# Reshaping a nanobody against nickel superoxide dismutase

Our target is nickel superoxide dismutase from Desulfoluna, a member of an enzyme family that disposes of superoxide. The site is a helical surface and its adjoining loops.

Here is the target sequence: MKRSFFGLFLAWAVLLSTPTAALAHCEIPCGIYNDEMRFEMILEHIKTIEKSMNAINDLSLADKGNTNQVVRWVSNKERHAEEIQEIATQYFLAQRVKIPKGTKGMKDYVESLKYIHQLVVFAMKAKQSTDIKHVKALQETTEAYRALYRKMTGH

And here is the starting nanobody: QVQLVESGGSLVQPGGSLRLSCAASGRTDSINVMGWFRQAPGKEREFVAAINVNSDKTNYADSAKGRFTLSRDNTKNTVYLQMNSLKPDDTAVYYCAARVNIYGGVRLEDFDYWGQGTQVTVSS

Backbone model:
């Protein structure tokens, strides 16, 4: 009777293969889901920018240059930085940040404009450089704006 | 557009240590790689070490590995070459070099700007 090891192995395989909980789509209003999806897209673009910067910086010290591979990583980095700028301007600035009718909400409105401008500027700096500090600036600004946005729309 | 000034070259005994400095000035925001080359009497100029100024990652020639350490001051446009366990074979003029192009390698021809050199002599 040596069946216990086989059962434990199968239980582990099932636990490791559990699907991502995608049911949030069905239970959350579409507007809130679209906003959160845009923040997740920004964070994914930042991860891709970081990966690109690391690859470029590593290649810069090879014995020989590798122009084709570096150009591919530079293009990838700049494309993803431009996507952050597109989300910040075309989605948030143009569509989600509302001009207050009076003084109520003016402080949060101005703070939102500050974070959106910072996203655009830090993304521009990430296009111009492979210095990893720009990734940190983008991450921190994204998280700060996400926190403000949640406060403004759901708190 | 970029100027490089080396310092720290001197006479030392075998087994001794020496720290070279290279200060960059001018359009230093264009620099992606800084490094050190050396030229012994009657020999070709050869690569010693390089650092990527965006990541602080380094590459060392085989002759330098384990004995030399290249570092950078985060607040200055200055790189340092710490040379330990010096041997007579390390006697050379040491040149600081800078590369603007991120696409290049660490060959002599990949570097755009050069210092005037500093003499290191290892002798009993």
């Amino acid at each position: 009777m040596k069946r216990s090891f086989f059962g434990l192995f199968l239980a582990w395989a099932v636990l490791l293969s559990t699907p991502t909980a995608a049911l949030a789509h069905c239970e959350i209003p579409c507007g809130i889901y679209n906003d959160e999806m845009r923040f997740e897209m920004i964070l994914e673009h930042i991860k891709t920018i970081e990966k690109s910067m690391n690859a470029i910086n590593d290649l810069s010290l090879a014995d020989k240059g590798n122009t084709n591979q570096v150009v591919r990583w530079v293009s990838n980095k700049e494309r993803h930085a431009e996507e952050i700028q597109e989300i910040a301007t075309q989605y948030f600035l143009a569509q989600r940040v509302k001009i207050p009718k009076g003084t109520k909400g003016m402080k949060d409105y101005v703070e939102s404009l500050k974070y959106i401008h910072q996203l655009v500027v830090f993304a521009m700096k990430a296009k111009q450089s492979t210095d990893i500090k720009h990734v940190k600036a983008l991450q921190e600004t994204t998280e700060a704006y996400r926190a403000l946005y949640r406060k403004m729309t759901g708190h | 557009q970029v100027q490089l000034v080396e310092s720290g070259g001197s006479l030392v005994q075998p087994g001794g240590s020496l720290r070279l400095s290279c200060a960059a000035s001018g359009r230093t925001d264009s620099i992606n790689v800084m490094g050190w080359f050396r030229q012994a009497p009657g020999k070709e100029r050869e690569f010693v070490a390089a650092i990527n100024v965006n990541s602080d990652k380094t590459n060392y020639a085989d002759s330098a590995k384990g004995r030399f350490t290249l570092s950078r001051d985060n607040t200055k446009n200055t790189v340092y070459l710490q040379m330990n366990s010096l041997k007579p074979d390390d006697t050379a003029v040491y040149y600081c070099a800078a590369r603007v192009n991120i696409y290049g390698g660490v060959r002599l021809e990949d570097f755009d700007y050069w210092g005037q050199g500093t003499q290191v002599t290892v002798s009993s």

We number each chain sequentially, without an antibody numbering scheme. The site runs from target N54 through a loop at A62 to G65 and on to V74, with T130 to I132 alongside. Nothing here is measured: every structure and every effect on binding is a computed prediction.

Each trial makes one or more swaps in the nanobody's best design so far, which we call the template, and is judged against it.

## S55F+R107K

We begin with binder S55, in CDR2, which rests against target N57, and binder R107, in CDR3, which lies against target K64. Once S55F+R107K is made, the predicted interaction is severely undermined. No reliable pose emerges, so we cannot read new contacts or blame either swap alone. We keep the starting design.

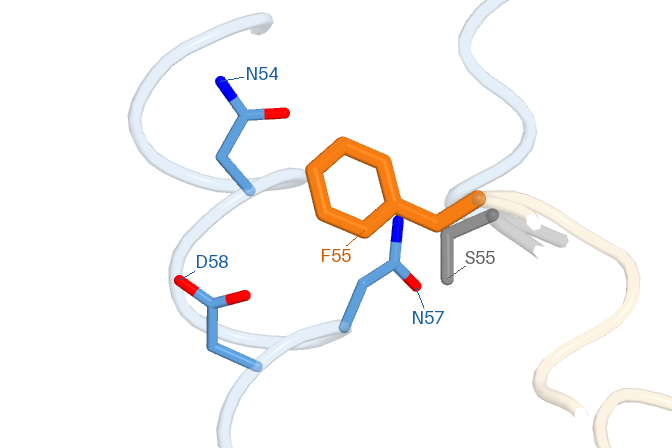
S55F near target N54, N57 and D58, with the old side chain gray, the new one orange and target residues blue. Throughout, dashed lines are the polar contacts of just the one model drawn; the text counts only contacts that most of the models share.

## K57R

Binder K57, in CDR2, lies against target D58 and forms a salt bridge with it. Should K57R be adopted, the target is expected to be held more tightly. Arginine keeps both contacts, and binder V33 now meets target S60. Perhaps arginine's broader charged group suits the carboxylate better. K57R enters the template.

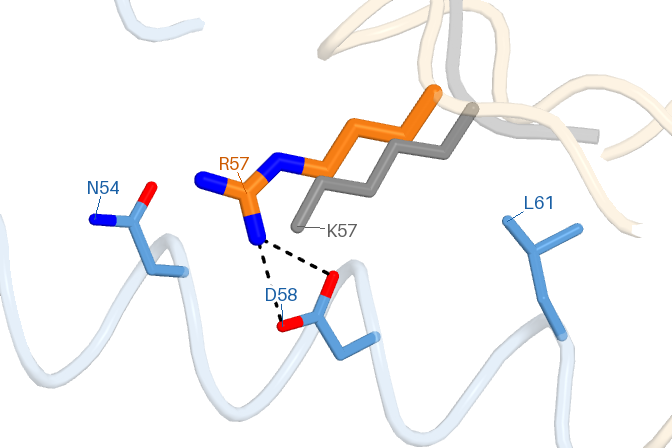
K57R with target N54, D58 and L61.

## A50L

Binder A50, in CDR2, only grazes target L61. The A50L variant is predicted to bind far worse. Leucine gains no real purchase on L61. Neighbouring CDR2 residues add contacts, but binder I102 leaves target V70, and binder Y103 loses its backbone hydrogen bond to target N66. The extra bulk may displace CDR3, and we keep alanine.

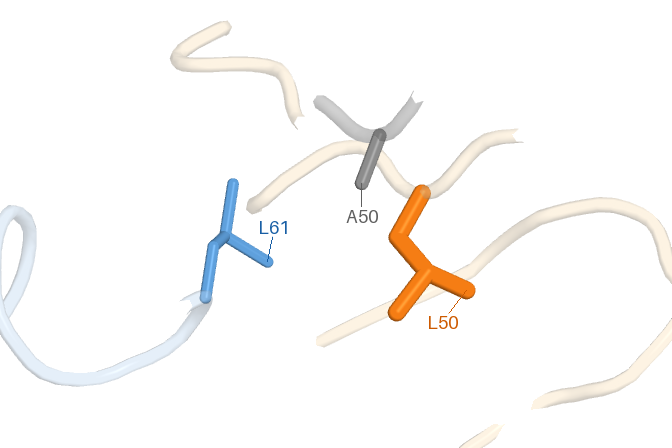
A50L beside target L61.

## T58F

Binder T58, also in CDR2, sits at the fringe of target L61. In the model, T58F appears to be neutral. The ring remains peripheral, which probably explains the indifference, although binder N52 and R57 pick up contacts with target N57. The template is unchanged.

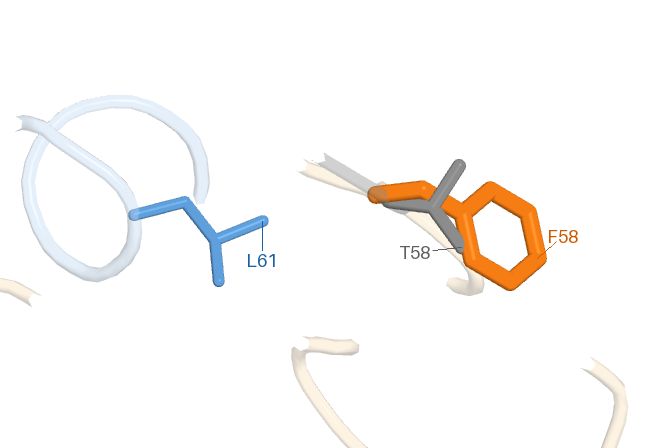
T58F beside target L61.

## T58E

Now the same threonine, with its glancing contact on target L61, becomes glutamate. Once T58E is made, the modelled interaction is badly weakened. Glutamate hardly reaches L61 either, and the losses lie elsewhere, including the salt bridge from binder R107 to target D63. Since a large ring is tolerated here, charge is the likelier problem, on a site carrying D58 and D63. Threonine stays.

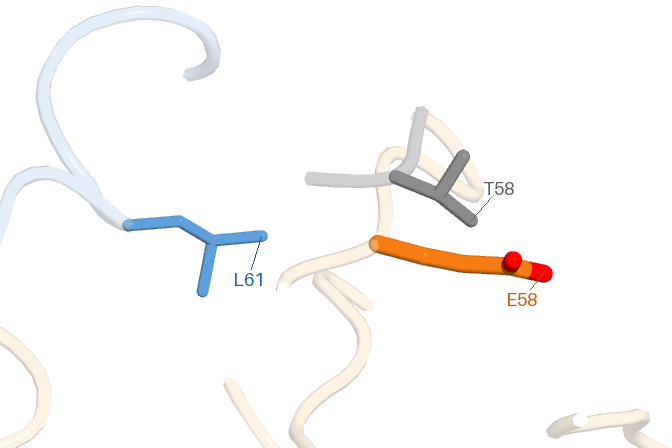
T58E beside target L61.

## R107Q+D110E

In CDR3, binder R107 bridges to target D63 and lies against the similarly charged K64, while binder D110 skirts D63. Should R107Q+D110E be adopted, the target is predicted to be held more weakly. Glutamine hydrogen-bonds to the D63 backbone, and glutamate merely brushes target G65. The missing salt bridge is a plausible cause, but the swaps come together, and neither is kept.

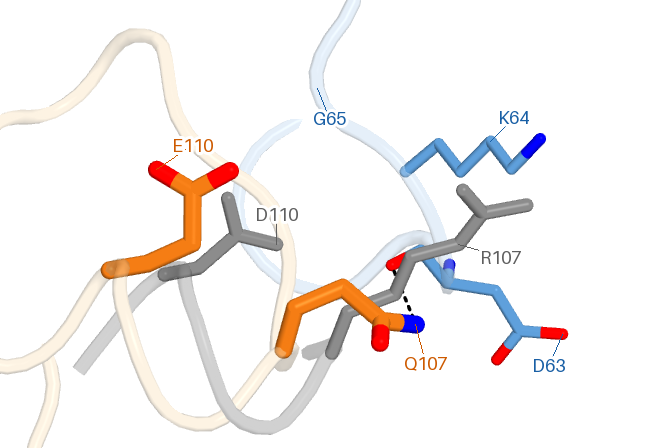
R107Q+D110E with target D63, K64 and G65.

## N32I+L108E

Binder N32, in CDR1, grazes target S60, and binder L108, in CDR3, has no lasting partner. The N32I+L108E variant is computed to bind about as well. Both positions stay on the margins, probably too far out to matter much, though binder R57 stops packing against target D58. We leave the template alone.

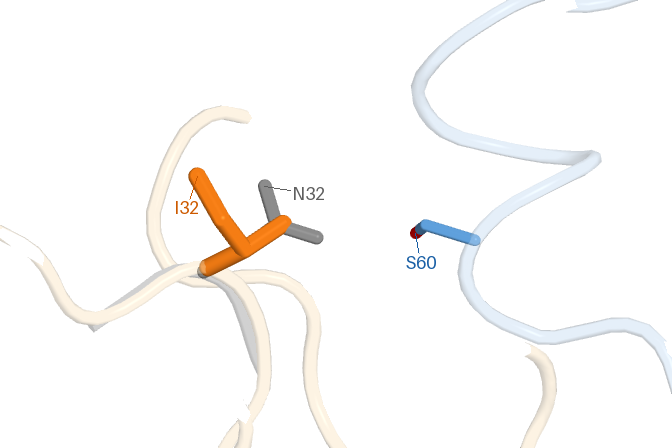
N32I beside target S60.

## R107K

Here lysine alone replaces binder R107, the partner of target D63 and K64. In the prediction, R107K appears to compromise binding. Lysine makes no persistent contact, and binder I102 and Y103 lose contacts too. Positive charge seems insufficient; arginine's reach and shape may matter. This swap could therefore explain part of the S55F+R107K result. Arginine stays.

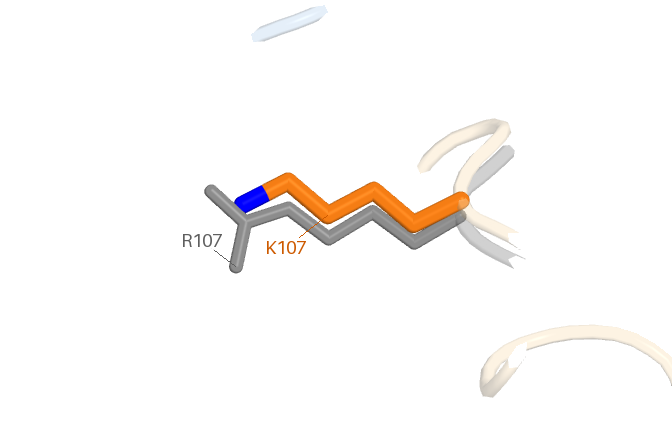
R107K, with the old binder laid onto the new pose and no target residue close enough to draw.

## Y103S+G104Y

In CDR3, binder Y103 covers target T67, V70 and V71 and shares a backbone hydrogen bond with N66. Binder G104 lies lightly against target L59, S60 and G65. Once Y103S+G104Y is made, the predicted interaction is greatly undermined, and the model finds no trustworthy pose. Removing one ring may uncover the valines, and adding the other may crowd the loop, but we cannot separate those effects. Both swaps are dropped.

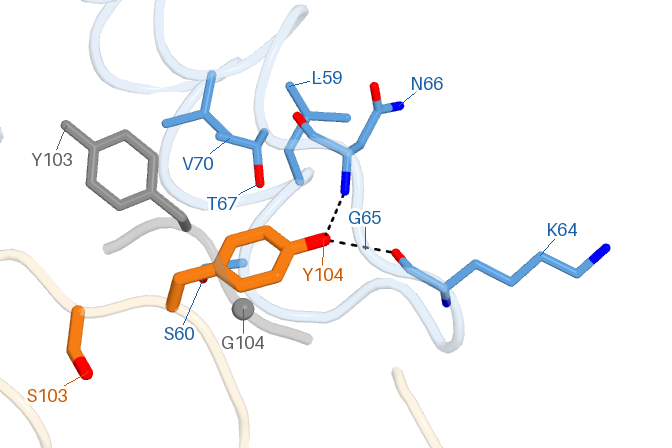
Y103S+G104Y with target L59, S60, K64, G65, N66, T67 and V70.

## S55Y

We return to binder S55, whose small side chain rests on target N57. Should S55Y be adopted, the target is expected to be held more tightly. Tyrosine lies against target N54, N57, D58, L61 and I132, and hydrogen-bonds to D58 and the backbones of N57 and D58. Binder N54 also gains a backbone bond to target I132, while binder V33 loses its contacts.

A ring with a polar tip seems well suited to this mixed surface. The earlier phenylalanine lacks that hydroxyl, but it comes paired with R107K, so the comparison is not clean. S55Y joins the template.

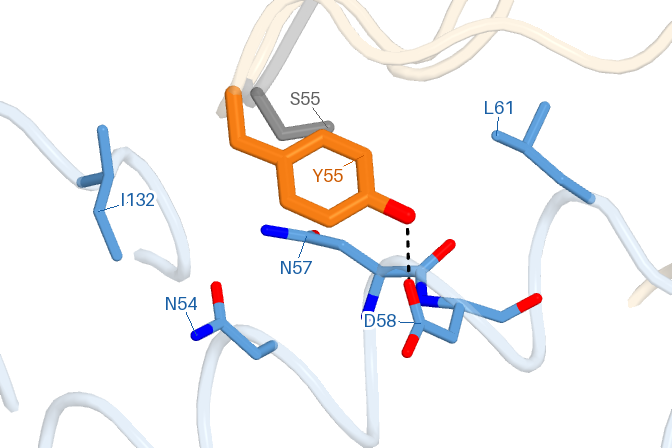
S55Y with target N54, N57, D58, L61 and I132.

## V106T

Binder V106, in CDR3, sits against target L61 and makes a backbone hydrogen bond with A62. The V106T variant is predicted to bind about equally well. Threonine preserves both contacts and adds hydrogen bonds to the backbones of target A62 and D63. Its valine-like shape probably preserves the fit, and the added bonds bring no evident gain. We keep valine.

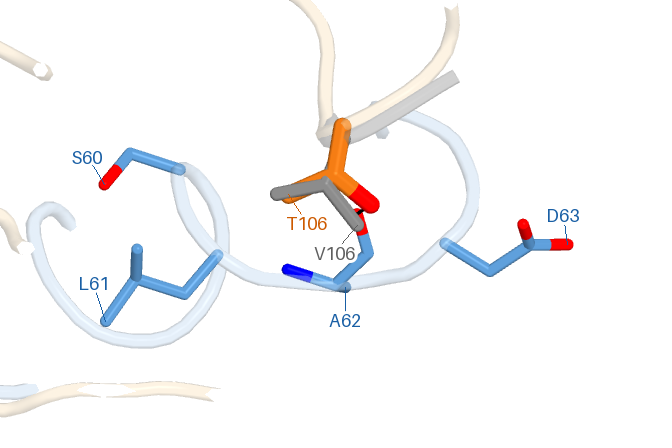
V106T with target S60, L61, A62 and D63.

## G104T

This time binder G104, grazing target L59, S60 and G65, changes by itself. In the model, G104T appears to compromise binding severely. Threonine adds no firm contact, while binder Y103 leaves target T67 and binder R107 loses its bridge to target D63. The loop probably needs glycine's small size or backbone freedom, which also fits the Y103S+G104Y result. Glycine stays.

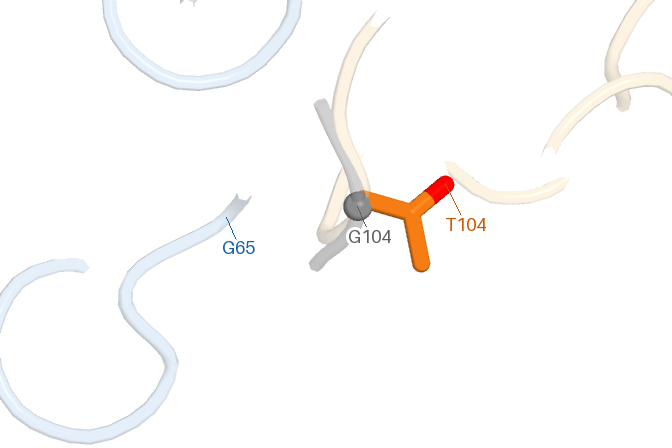
G104T beside target G65.

## V106W

Next, tryptophan replaces binder V106, which meets target L61 and the A62 backbone. Once V106W is made, the computed interaction is drastically weakened, with no dependable pose to inspect. Given that threonine is tolerated, the likely trouble is bulk where the two backbones approach closely. The template stands.

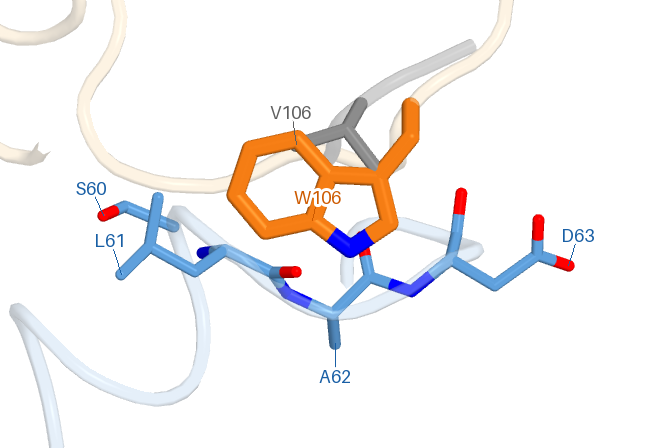
V106W laid onto the earlier design's pose, with target S60, L61, A62 and D63.

## Y103R

In this template, binder Y103 rests on target T67 and V70. Should Y103R be adopted, the target is predicted to be held far more weakly. Arginine leaves that patch and only brushes target S60, and binder Y55 loses its bonds to the target backbone. A flexible, charged chain seems a poor substitute for a ring on this largely nonpolar surface. We keep tyrosine.

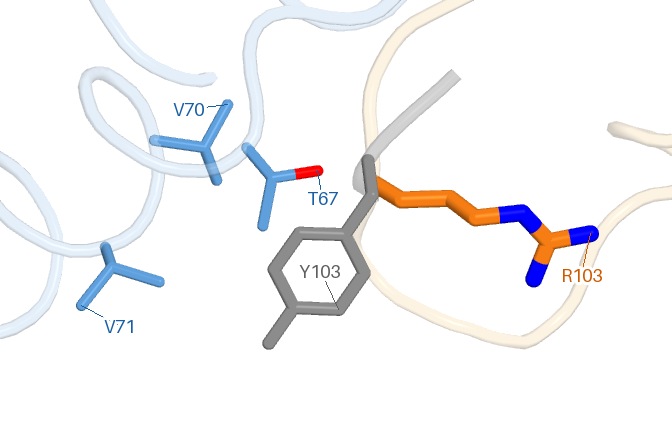
Y103R with target T67, V70 and V71.

## R107Y

Now tyrosine replaces binder R107, which bridges to target D63 and leans on K64. The R107Y variant is predicted to bind much worse, and its placement is too uncertain to assign contacts. Tyrosine cannot form the salt bridge, and its rigid ring may fit the target loop poorly. Again, arginine stays.

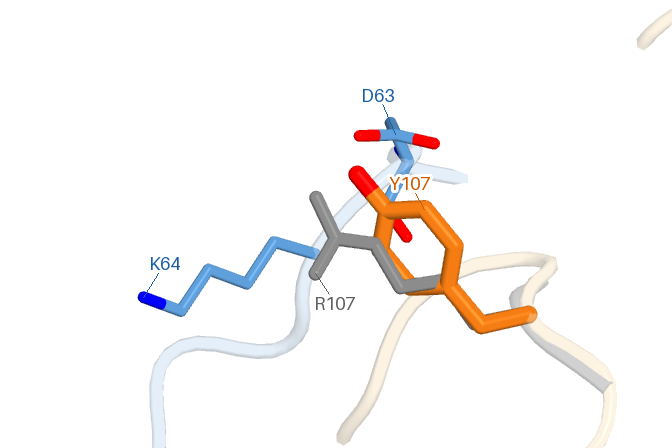
R107Y laid onto the earlier design's pose, with target D63 and K64.

## I102M

Binder I102, in CDR3, nestles against target V70. In the prediction, I102M appears to compromise binding heavily. Methionine loses V70 and only skims target I56, S60 and T130, while binder Y55 comes away from target L61. Both side chains are hydrophobic, so isoleucine's compact, branched shape is probably what counts. The swap is dropped.

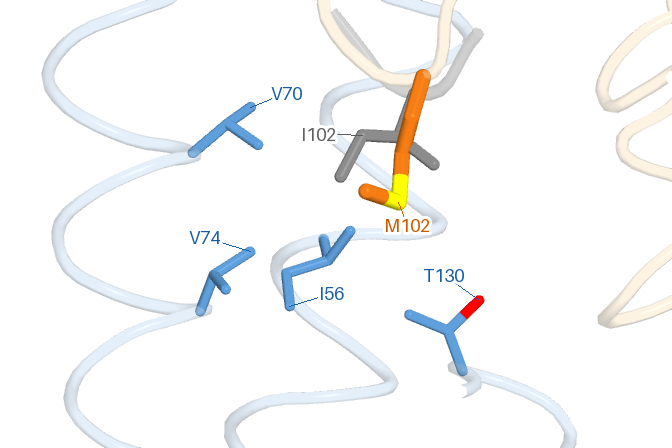
I102M with target I56, V70, V74 and T130.

## M34I

Binder M34, in CDR1, makes no sustained contact with the target. Once M34I is made, the modelled interaction is preserved. Isoleucine stays out of the interface as well, presumably leaving the binding loops undisturbed. The template is unchanged.

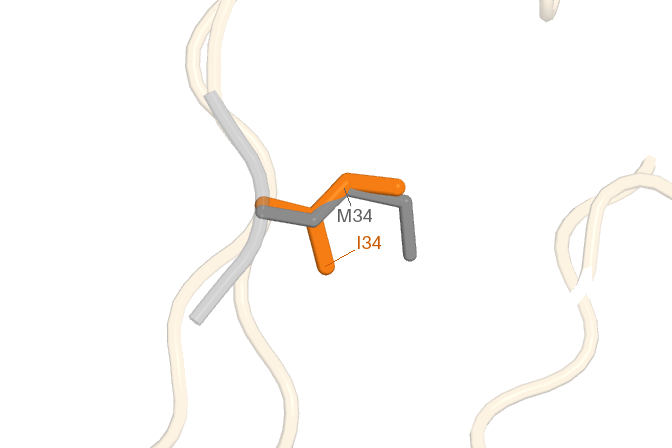
M34I, with no target residue close enough to draw.

## N59S+R99K

Binder N59, in CDR2, hydrogen-bonds to the backbone of target L61. Binder R99, in CDR3, does the same with target S60 and also presses against it. Should N59S+R99K be adopted, the target is expected to be held more tightly. Both bonds survive, serine now packs against L61, lysine gives up the packing on S60, and binder R57 regains a salt bridge to target D58. Smaller side chains may allow a closer fit, but neither swap can take the credit alone. Both enter the template.

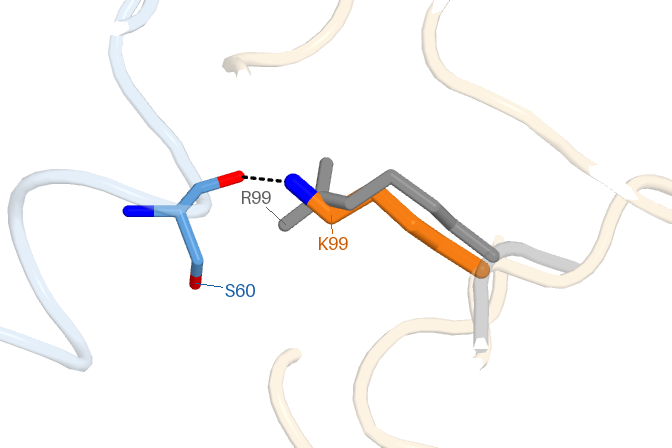
R99K beside target S60.

## What this target wants

The best design carries S55Y+K57R+N59S+R99K. It is predicted to bind far better than the starting nanobody, and its interface is modelled with confidence.

Here is its sequence: QVQLVESGGSLVQPGGSLRLSCAASGRTDSINVMGWFRQAPGKEREFVAAINVNYDRTSYADSAKGRFTLSRDNTKNTVYLQMNSLKPDDTAVYYCAAKVNIYGGVRLEDFDYWGQGTQVTVSS

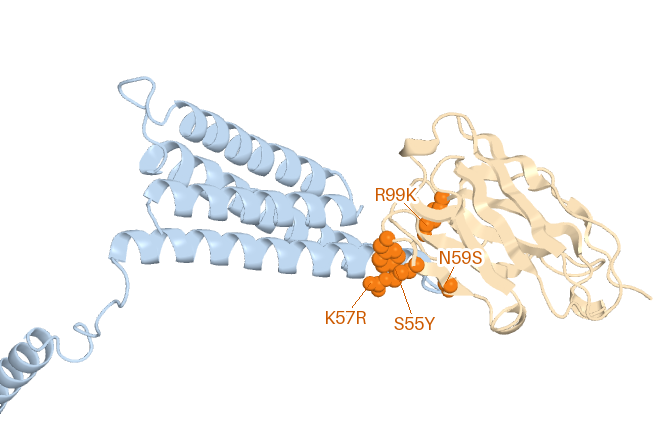
The final complex, with the target pale blue, the binder pale orange and side chains that differ from the start as orange spheres.

In CDR2, the predictions favor tyrosine at binder position 55, combining broad packing with hydrogen bonds around target N57 and D58, and arginine at 57, facing target D58. Binder N52 and N54, never varied, add hydrogen bonds to target N57, S60, T130 and I132. Serine at 59 and lysine at 99 are favored as a pair, bonding to the target backbone at L61 and S60.

In CDR3, they favor branched I102 against target I56 and V70, aromatic Y103 over target T67 and V70, glycine at 104, and a compact valine or threonine at 106 beside target L61. Arginine is preferred at 107, although its bridge to target D63 is absent from the final model, so the reason remains uncertain.

The predictions argue against added bulk at binder positions 50, 104 and 106, negative charge at 58, and arginine at 103. Even conservative swaps deserve caution at 102 and 107, where shape appears to matter alongside hydrophobicity and charge.